Engineer: What surface does this minibinder cover on its target, dual specificity protein phosphatase 15 from Dorylaimia?

Analyst: A largely hydrophobic patch of helix and loops, with basic residues around the rim. The structures and all effects on binding are presumably fair guesses from prediction, and none is measured.

Engineer: The target sequence is: MNQILPGLYVGSLFDALCESKLEKYEITHIVSVHDGARKFSTQRPQLVIKVSDTHNEDMVKLIPVVNDFVHQARCNGGSVLIHCLLGISRSVTLVVAYIMTVTSFGWRHSLNIVRSARHKANPNIGFKKQLQLFENAMLENERTRLKQKFAEQSLLIDDERHCRRLLDSYHRWIQFGDRLCDEQEAIFVQKLADAAEVPV

The starting binder, our first template, is: MSTDKFTPEQKKEFYETEAKILKNPVAKKVYKKVLKQGFKTGKEALSFLAKLFEGADNAGNLDLAENIVGVAFTFILIPESE

Computed backbone of the complex, before any changes:
Amino acid sequence: MNQILPGLYVGSLFDALCESKLEKYEITHIVSVHDGARKFSTQRPQLVIKVSDTHNEDMVKLIPVVNDFVHQARCNGGSVLIHCLLGISRSVTLVVAYIMTVTSFGWRHSLNIVRSARHKANPNIGFKKQLQLFENAMLENERTRLKQKFAEQSLLIDDERHCRRLLDSYHRWIQFGDRLCDEQEAIFVQKLADAAEVPV
Amino acid sequence: MSTDKFTPEQKKEFYETEAKILKNPVAKKVYKKVLKQGFKTGKEALSFLAKLFEGADNAGNLDLAENIVGVAFTFILIPESE
Repeated sequence: MNQILPGLYVGSLFDALCESKLEKYEITHIVSVHDGARKFSTQRPQLVIKVSDTHNEDMVKLIPVVNDFVHQARCNGGSVLIHCLLGISRSVTLVVAYIMTVTSFGWRHSLNIVRSARHKANPNIGFKKQLQLFENAMLENERTRLKQKFAEQSLLIDDERHCRRLLDSYHRWIQFGDRLCDEQEAIFVQKLADAAEVPV
Repeated sequence: MSTDKFTPEQKKEFYETEAKILKNPVAKKVYKKVLKQGFKTGKEALSFLAKLFEGADNAGNLDLAENIVGVAFTFILIPESE
């Protein structure tokens, strides 16, 4: 699993099933978002969402529910793992929407922020279209709604700053990636991953 | 791995999942590799599958990684007390 923000992680099914990883990263809350999603035998609060990785699944309706669950946990000092099967599309879509809500970034920058820590992050084309719709029609209302629901505002300032650093690091990696050999690229990618994750 | 402790609903879901696995050559190979280990619990089988998944994921083999996840559903259905 990869840390995107303090108290926010994205990962696979096997990250969610691994008690030692959940303990290591101090995960307190789980969001399971995939077609086989069900409650685990765990004492951690869990949001269970059954959706397929298909372009016609409505992800936008889930955004406020997931945002509340994630933000509530983080405001209370907890840590959330959002996962699907591979940690590429469904979970990433909801993480991107959360970043958009708690920062000033649009969906493309927010996806690149996720990619700075998890390079394989790639929502399906239908979910990308839904993120664009959310940005154009719903995002400002969702930002206002979340700010009004939760009194704690210090996370938003820290999240804006943190995401700016991640985005700048990702943009430098893309610029160097056009000219780097395979060896130098692997070293640079590892440095980005280390900066985005909690040390072992 | 025995299904004696499964509810009727768990048995149905288990055998439907297994039937899908056995129709896919990659998933079938992964599934047979897990069964060959002779694990006593679903948790042990899932731990082994997690190691296979990490290997496939680190290699960028998304097709294999997806098939390993598909096999994992068979062992998620197993009751915790077995």

How do they meet?

Analyst: The binder's third and fourth helices surround target Phe14 and cover target Leu85, Leu86 and Ile88. Salt bridges reach target Lys21, Arg38 and Lys120.

Engineer: Each mutant is compared with the template, the best design so far. What about Ala59Lys, at a third-helix position with no lasting target contact?

Analyst: It is predicted to be very harmful, and no reliable complex emerges. Repulsion from target Lys120 is possible, but the contacts don't settle the cause.

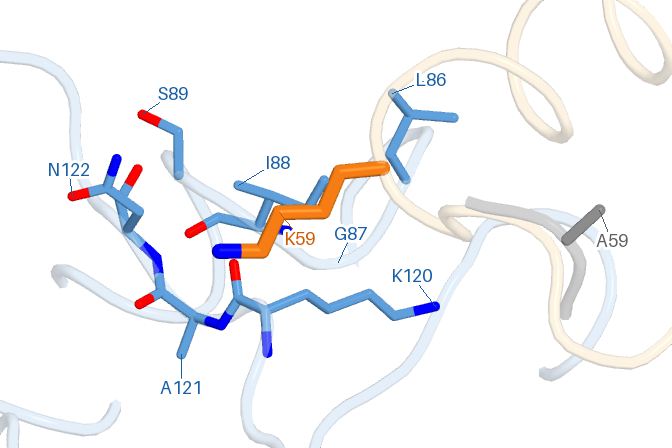
Ala59Lys overlaid on the template's pose near target Ile88 and Lys120, with the old side chain gray, the new orange and target residues blue. In every panel, a dashed line is a polar contact in that particular model; the text counts only contacts that most of the models share.

Engineer: And Glu13Trp with Glu80Thr? Binder Glu13, in the first helix, pairs with target Arg38; Glu80, in the fourth, has no regular partner.

Analyst: Predicted affinity decreases sharply, and the binder's placement becomes uncertain. Removing acids from opposite an arginine may be costly, though neither change is isolated.

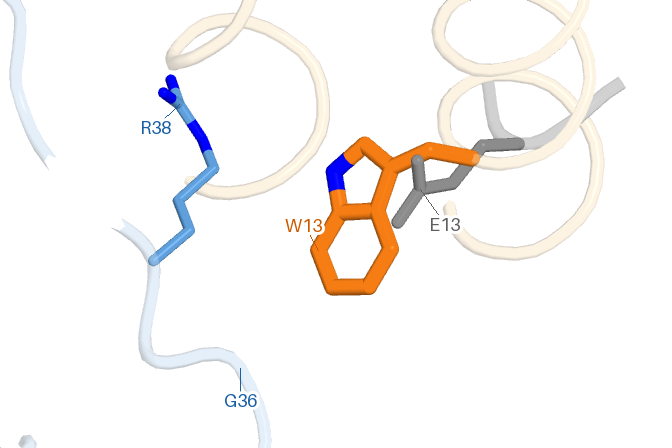
Glu13Trp beside target Gly36 and Arg38.

Engineer: What of Glu66Lys with Phe73Leu, in the fourth helix? Binder Glu66 rests on target Leu86, and Phe73 on target His34, Gly36 and Leu85.

Analyst: The pair is predicted to be harmless, with no real gain. The lysine only grazes Leu86 and the leucine keeps just Leu85, while binder Ile76 reaches target Leu13, perhaps compensating. The template stays.

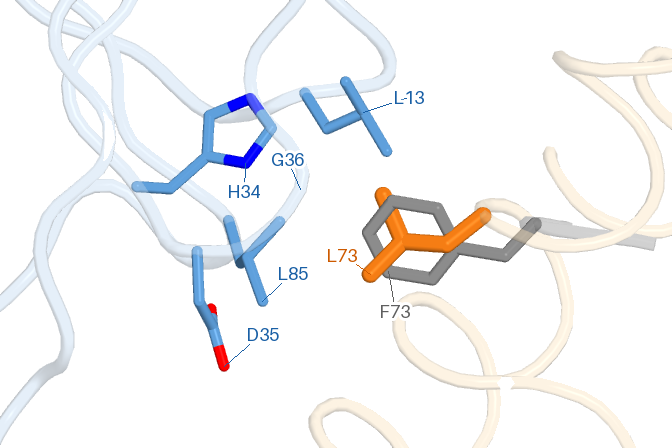
Phe73Leu among target Leu13, His34, Gly36 and Leu85.

Engineer: Take Asp57Glu with Val69Trp. Binder Asp57, in the third helix, pairs with target Lys120; Val69, in the fourth, touches target Phe14 and Leu85.

Analyst: This mutant is far inferior by the score and lacks a credible pose. Glutamate keeps the charge, so I suspect tryptophan crowds the interface, but either could be responsible.

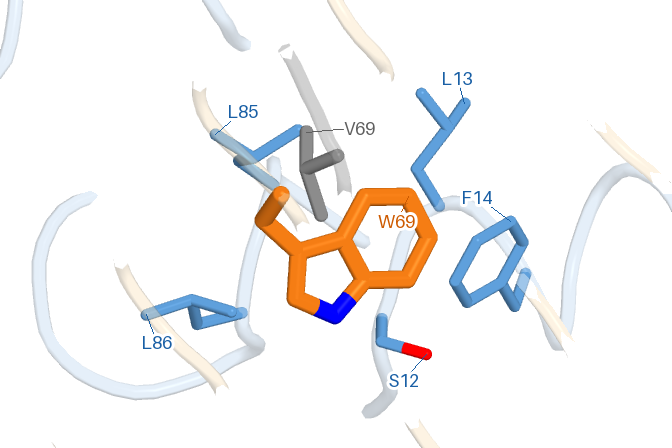
Val69Trp near target Phe14, Leu85 and Leu86.

Engineer: How does Ala50Ile fare alone? That third-helix alanine lies against target Phe14.

Analyst: Predicted affinity decreases steeply, with no dependable binding arrangement. The helix probably sits too close to the ring for a larger side chain.

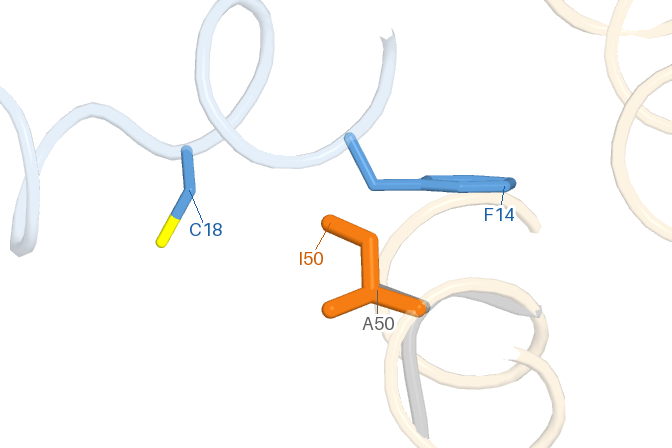
Ala50Ile overlaid on the template's pose by target Phe14 and Cys18.

Engineer: And Leu49Val with Phe73Ser? Binder Leu49, in the third helix, touches target Phe14, while Phe73 covers target His34, Gly36 and Leu85.

Analyst: Together they are predicted to be very harmful, leaving the complex poorly defined. Both remove hydrophobic surface, a plausible cause, though their shares are unknown.

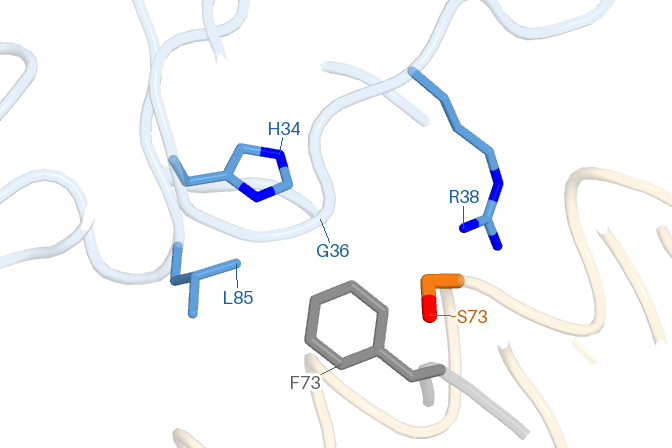
Phe73Ser near target His34, Gly36 and Leu85.

Engineer: What about Ala50Phe with Glu66Phe, where the binder meets target Phe14 and Leu86, respectively?

Analyst: By the score it is greatly inferior, and no convincing pose appears. Crowding at position 50 would fit the isoleucine result, but the other ring may contribute.

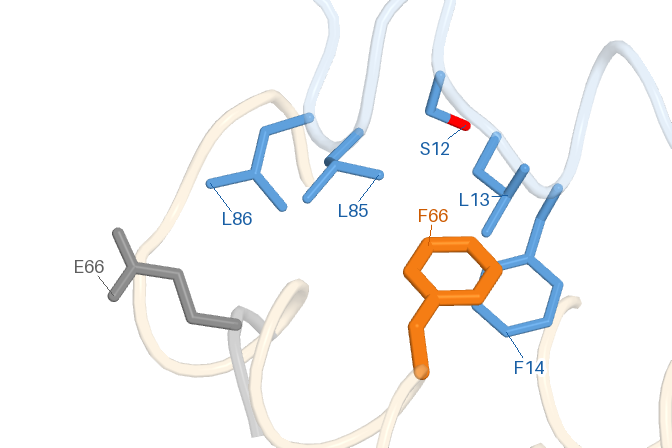
Glu66Phe overlaid on the template's pose near target Phe14, Leu85 and Leu86.

Engineer: What happens with Asp57Tyr, which replaces the binder's salt bridge to target Lys120?

Analyst: Predicted affinity increases, and this mutant becomes the template. The pose shifts, and tyrosine lies against target Ile88 and Lys120, with a hydrogen bond to target Arg118 and a backbone hydrogen bond to Lys120. Binder Leu62 also reaches Lys120, and Phe73 reaches target Leu13. Covering nonpolar surface, including the lysine's stem, may be worth more than an exposed charge pair.

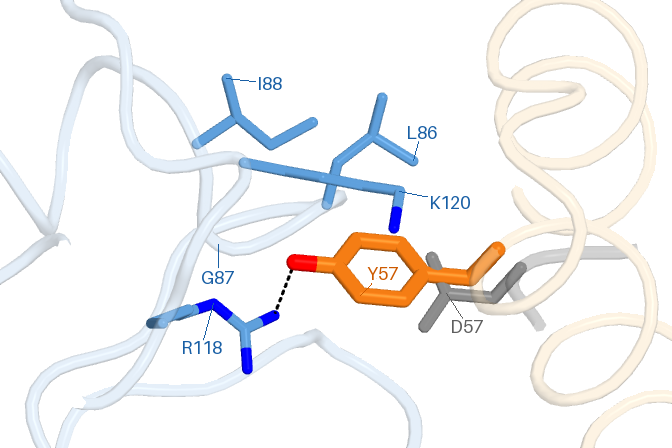
Asp57Tyr among target Ile88, Arg118 and Lys120.

Engineer: And Glu13Arg with Glu54Tyr? Binder Glu13 pairs with target Arg38. Glu54, in the third helix, pairs with target Lys21 but sits near the like charge of target Asp15.

Analyst: The combination is predicted to be severely harmful, and the binder finds no trustworthy placement. Both salt bridges are given up, and arginine would face arginine, which may outweigh any relief near Asp15.

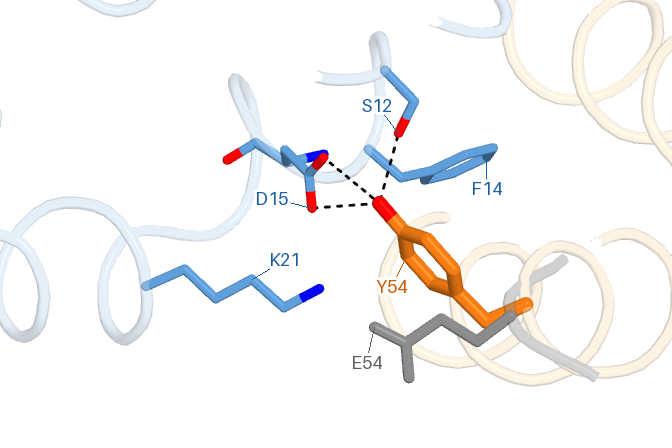
Glu54Tyr near target Phe14, Asp15 and Lys21.

Engineer: What does Ala72Trp do? That fourth-helix alanine also touches target Phe14.

Analyst: It brings a large decrease in predicted affinity, with no reliable pose. As at binder position 50, there seems to be little room beside the ring.

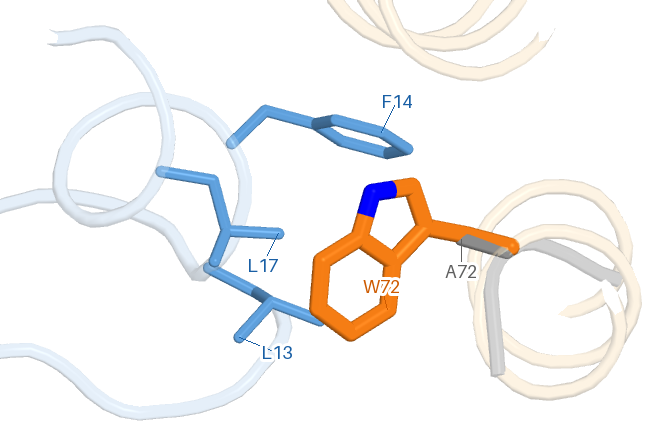
Ala72Trp overlaid on the template's pose by target Leu13, Phe14 and Leu17.

Engineer: And Ala65Met, where the fourth helix just brushes target Leu86?

Analyst: Predicted affinity is essentially unchanged, so the template stands. Methionine settles against target Leu86 and Ile88, but binder Leu62 loses Ile88, Glu54 loses its salt bridge, and Tyr57 trades its hydrogen bond to target Arg118 for simple contact. Gains and losses appear to cancel.

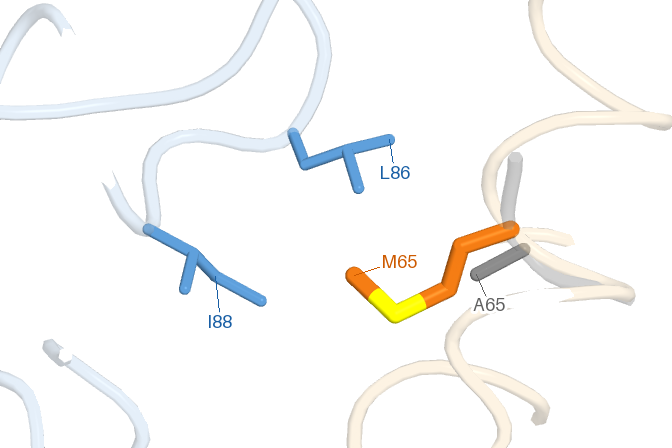
Ala65Met by target Leu86 and Ile88, with the old binder overlaid on the new pose.

Engineer: Consider Leu49Phe with Glu54Leu. Binder Leu49 meets target Phe14, and Glu54 pairs with target Lys21, close to Asp15.

Analyst: That mutant is far inferior by the score, its placement uncertain. A poorly fitting ring or a lost charge pair could each explain it.

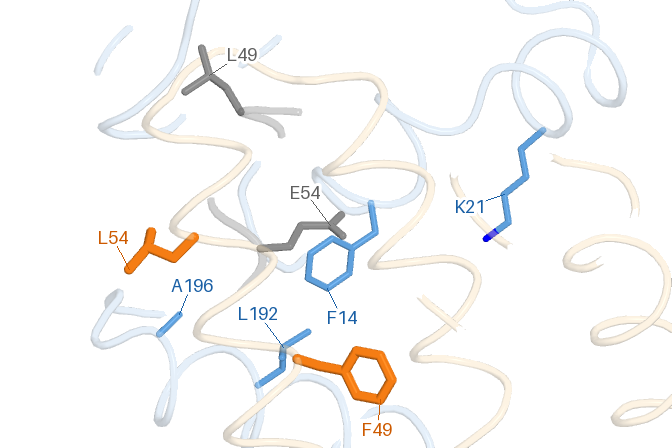
Leu49Phe and Glu54Leu with target Phe14, Lys21, Leu192 and Ala196.

Engineer: What about Leu49Ile alone, at that same contact with target Phe14?

Analyst: It is predicted to be harmful, though less drastically. Isoleucine still touches Phe14, so the contacts don't explain the drop. Branching next to the backbone may suit this helical position less well.

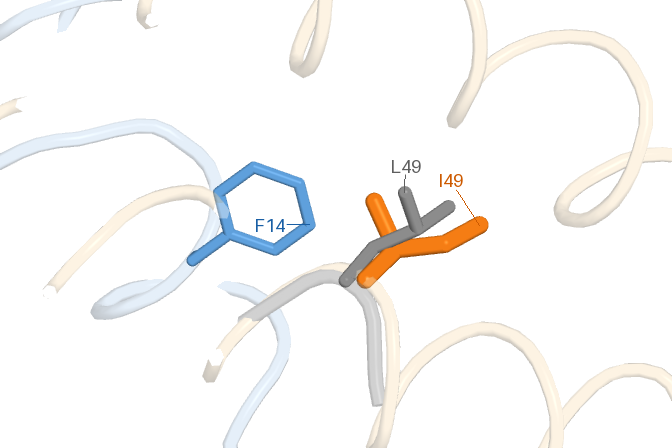
Leu49Ile beside target Phe14.

Engineer: And Ala65Tyr with Phe73Leu? Binder Ala65 grazes target Leu86, and Phe73 now covers target Leu13, His34, Gly36 and Leu85.

Analyst: Predicted affinity decreases greatly. Tyrosine meets Leu86 and leucine keeps only Leu85. The pose shifts: binder Val69 gains Leu86 and Ile76 gains Leu13, but Tyr57 and Leu62 lose target Ile88, and Leu62 also loses target Lys120. Phe73Leu was tolerated in another pairing on the earlier template, so I suspect the rigid tyrosine, without proof.

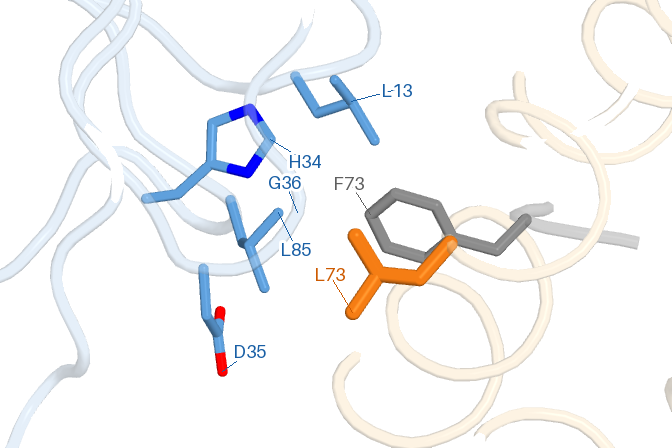
Phe73Leu near target Leu13, His34, Gly36 and Leu85.

Engineer: How about Tyr57Leu with Ile76Val? Binder Tyr57 engages target Ile88, Arg118 and Lys120; Ile76, in the fourth helix, rests on target Leu17.

Analyst: They are predicted to be harmless but no help, and the template remains. In a shifted pose, leucine keeps only Ile88 and valine scarcely reaches Leu17. Binder Glu54, Leu62 and Phe73 lose target Lys21, Lys120 and His34, respectively. Nonpolar contact with Ile88 may therefore matter more than tyrosine's hydrogen bonds.

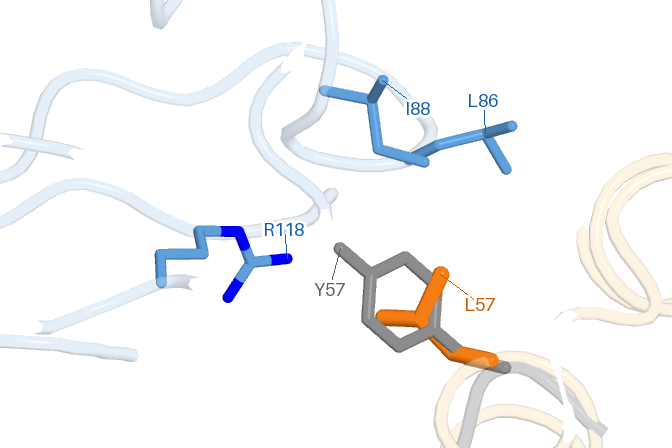
Tyr57Leu near target Leu86, Ile88 and Arg118, with the old binder overlaid on the new pose.

Engineer: And Glu66Gln with Pro79Ala, in the fourth helix? Binder Glu66 lies on target Leu86, while Pro79 has no persistent target contact.

Analyst: This mutant is far superior by the score and becomes the template. Glutamine still touches Leu86 and alanine stays clear of the target, but binder Glu80 gains a salt bridge to target Arg38. Removing proline may let the helix end reposition Glu80, and a neutral amide may sit more comfortably on leucine. The credit can't be divided.

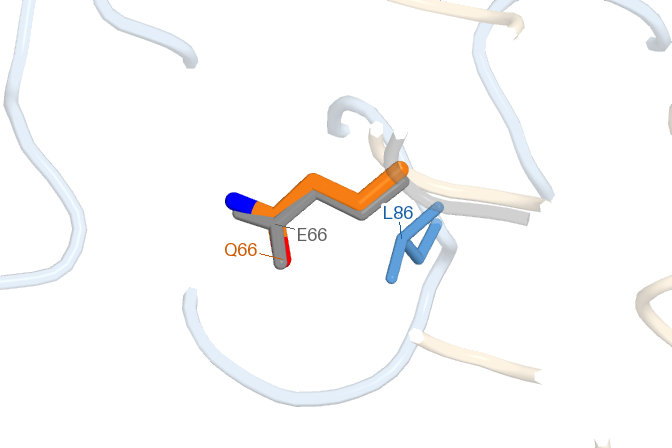
Glu66Gln beside target Leu86.

Engineer: Which design is best overall?

Analyst: That one, carrying Asp57Tyr, Glu66Gln and Pro79Ala. Its modelled interface is confident, and its predicted affinity is far above the start's.

Its sequence is: MSTDKFTPEQKKEFYETEAKILKNPVAKKVYKKVLKQGFKTGKEALSFLAKLFEGAYNAGNLDLAQNIVGVAFTFILIAESE

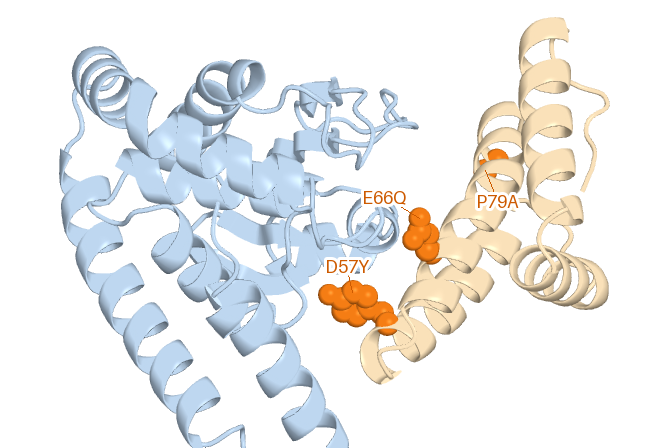
The final complex, target pale blue and binder pale orange, with the Asp57Tyr, Glu66Gln and Pro79Ala side chains as orange spheres.

Engineer: So what does this target want from a binder?

Analyst: The predictions favor a snug hydrophobic cradle for target Phe14, made of binder Leu49, Phe53, Ile68 and Val69, with small alanines at 50 and 72. Binder Phe73 and Ile76 extend the cover over target Leu85 and Leu17, and seem to tolerate modest trimming in some combinations.

Target Ile88 appears to want nonpolar contact, supplied by binder Leu62 and tyrosine, or possibly leucine, at 57. At the rim, the predictions favor binder Glu13 and Glu80 facing target Arg38, and glutamine at 66 together with alanine at 79. They argue against bulk at 50 or 72, isoleucine at 49, lysine at 59 and, less certainly, large rings at 65 or 69.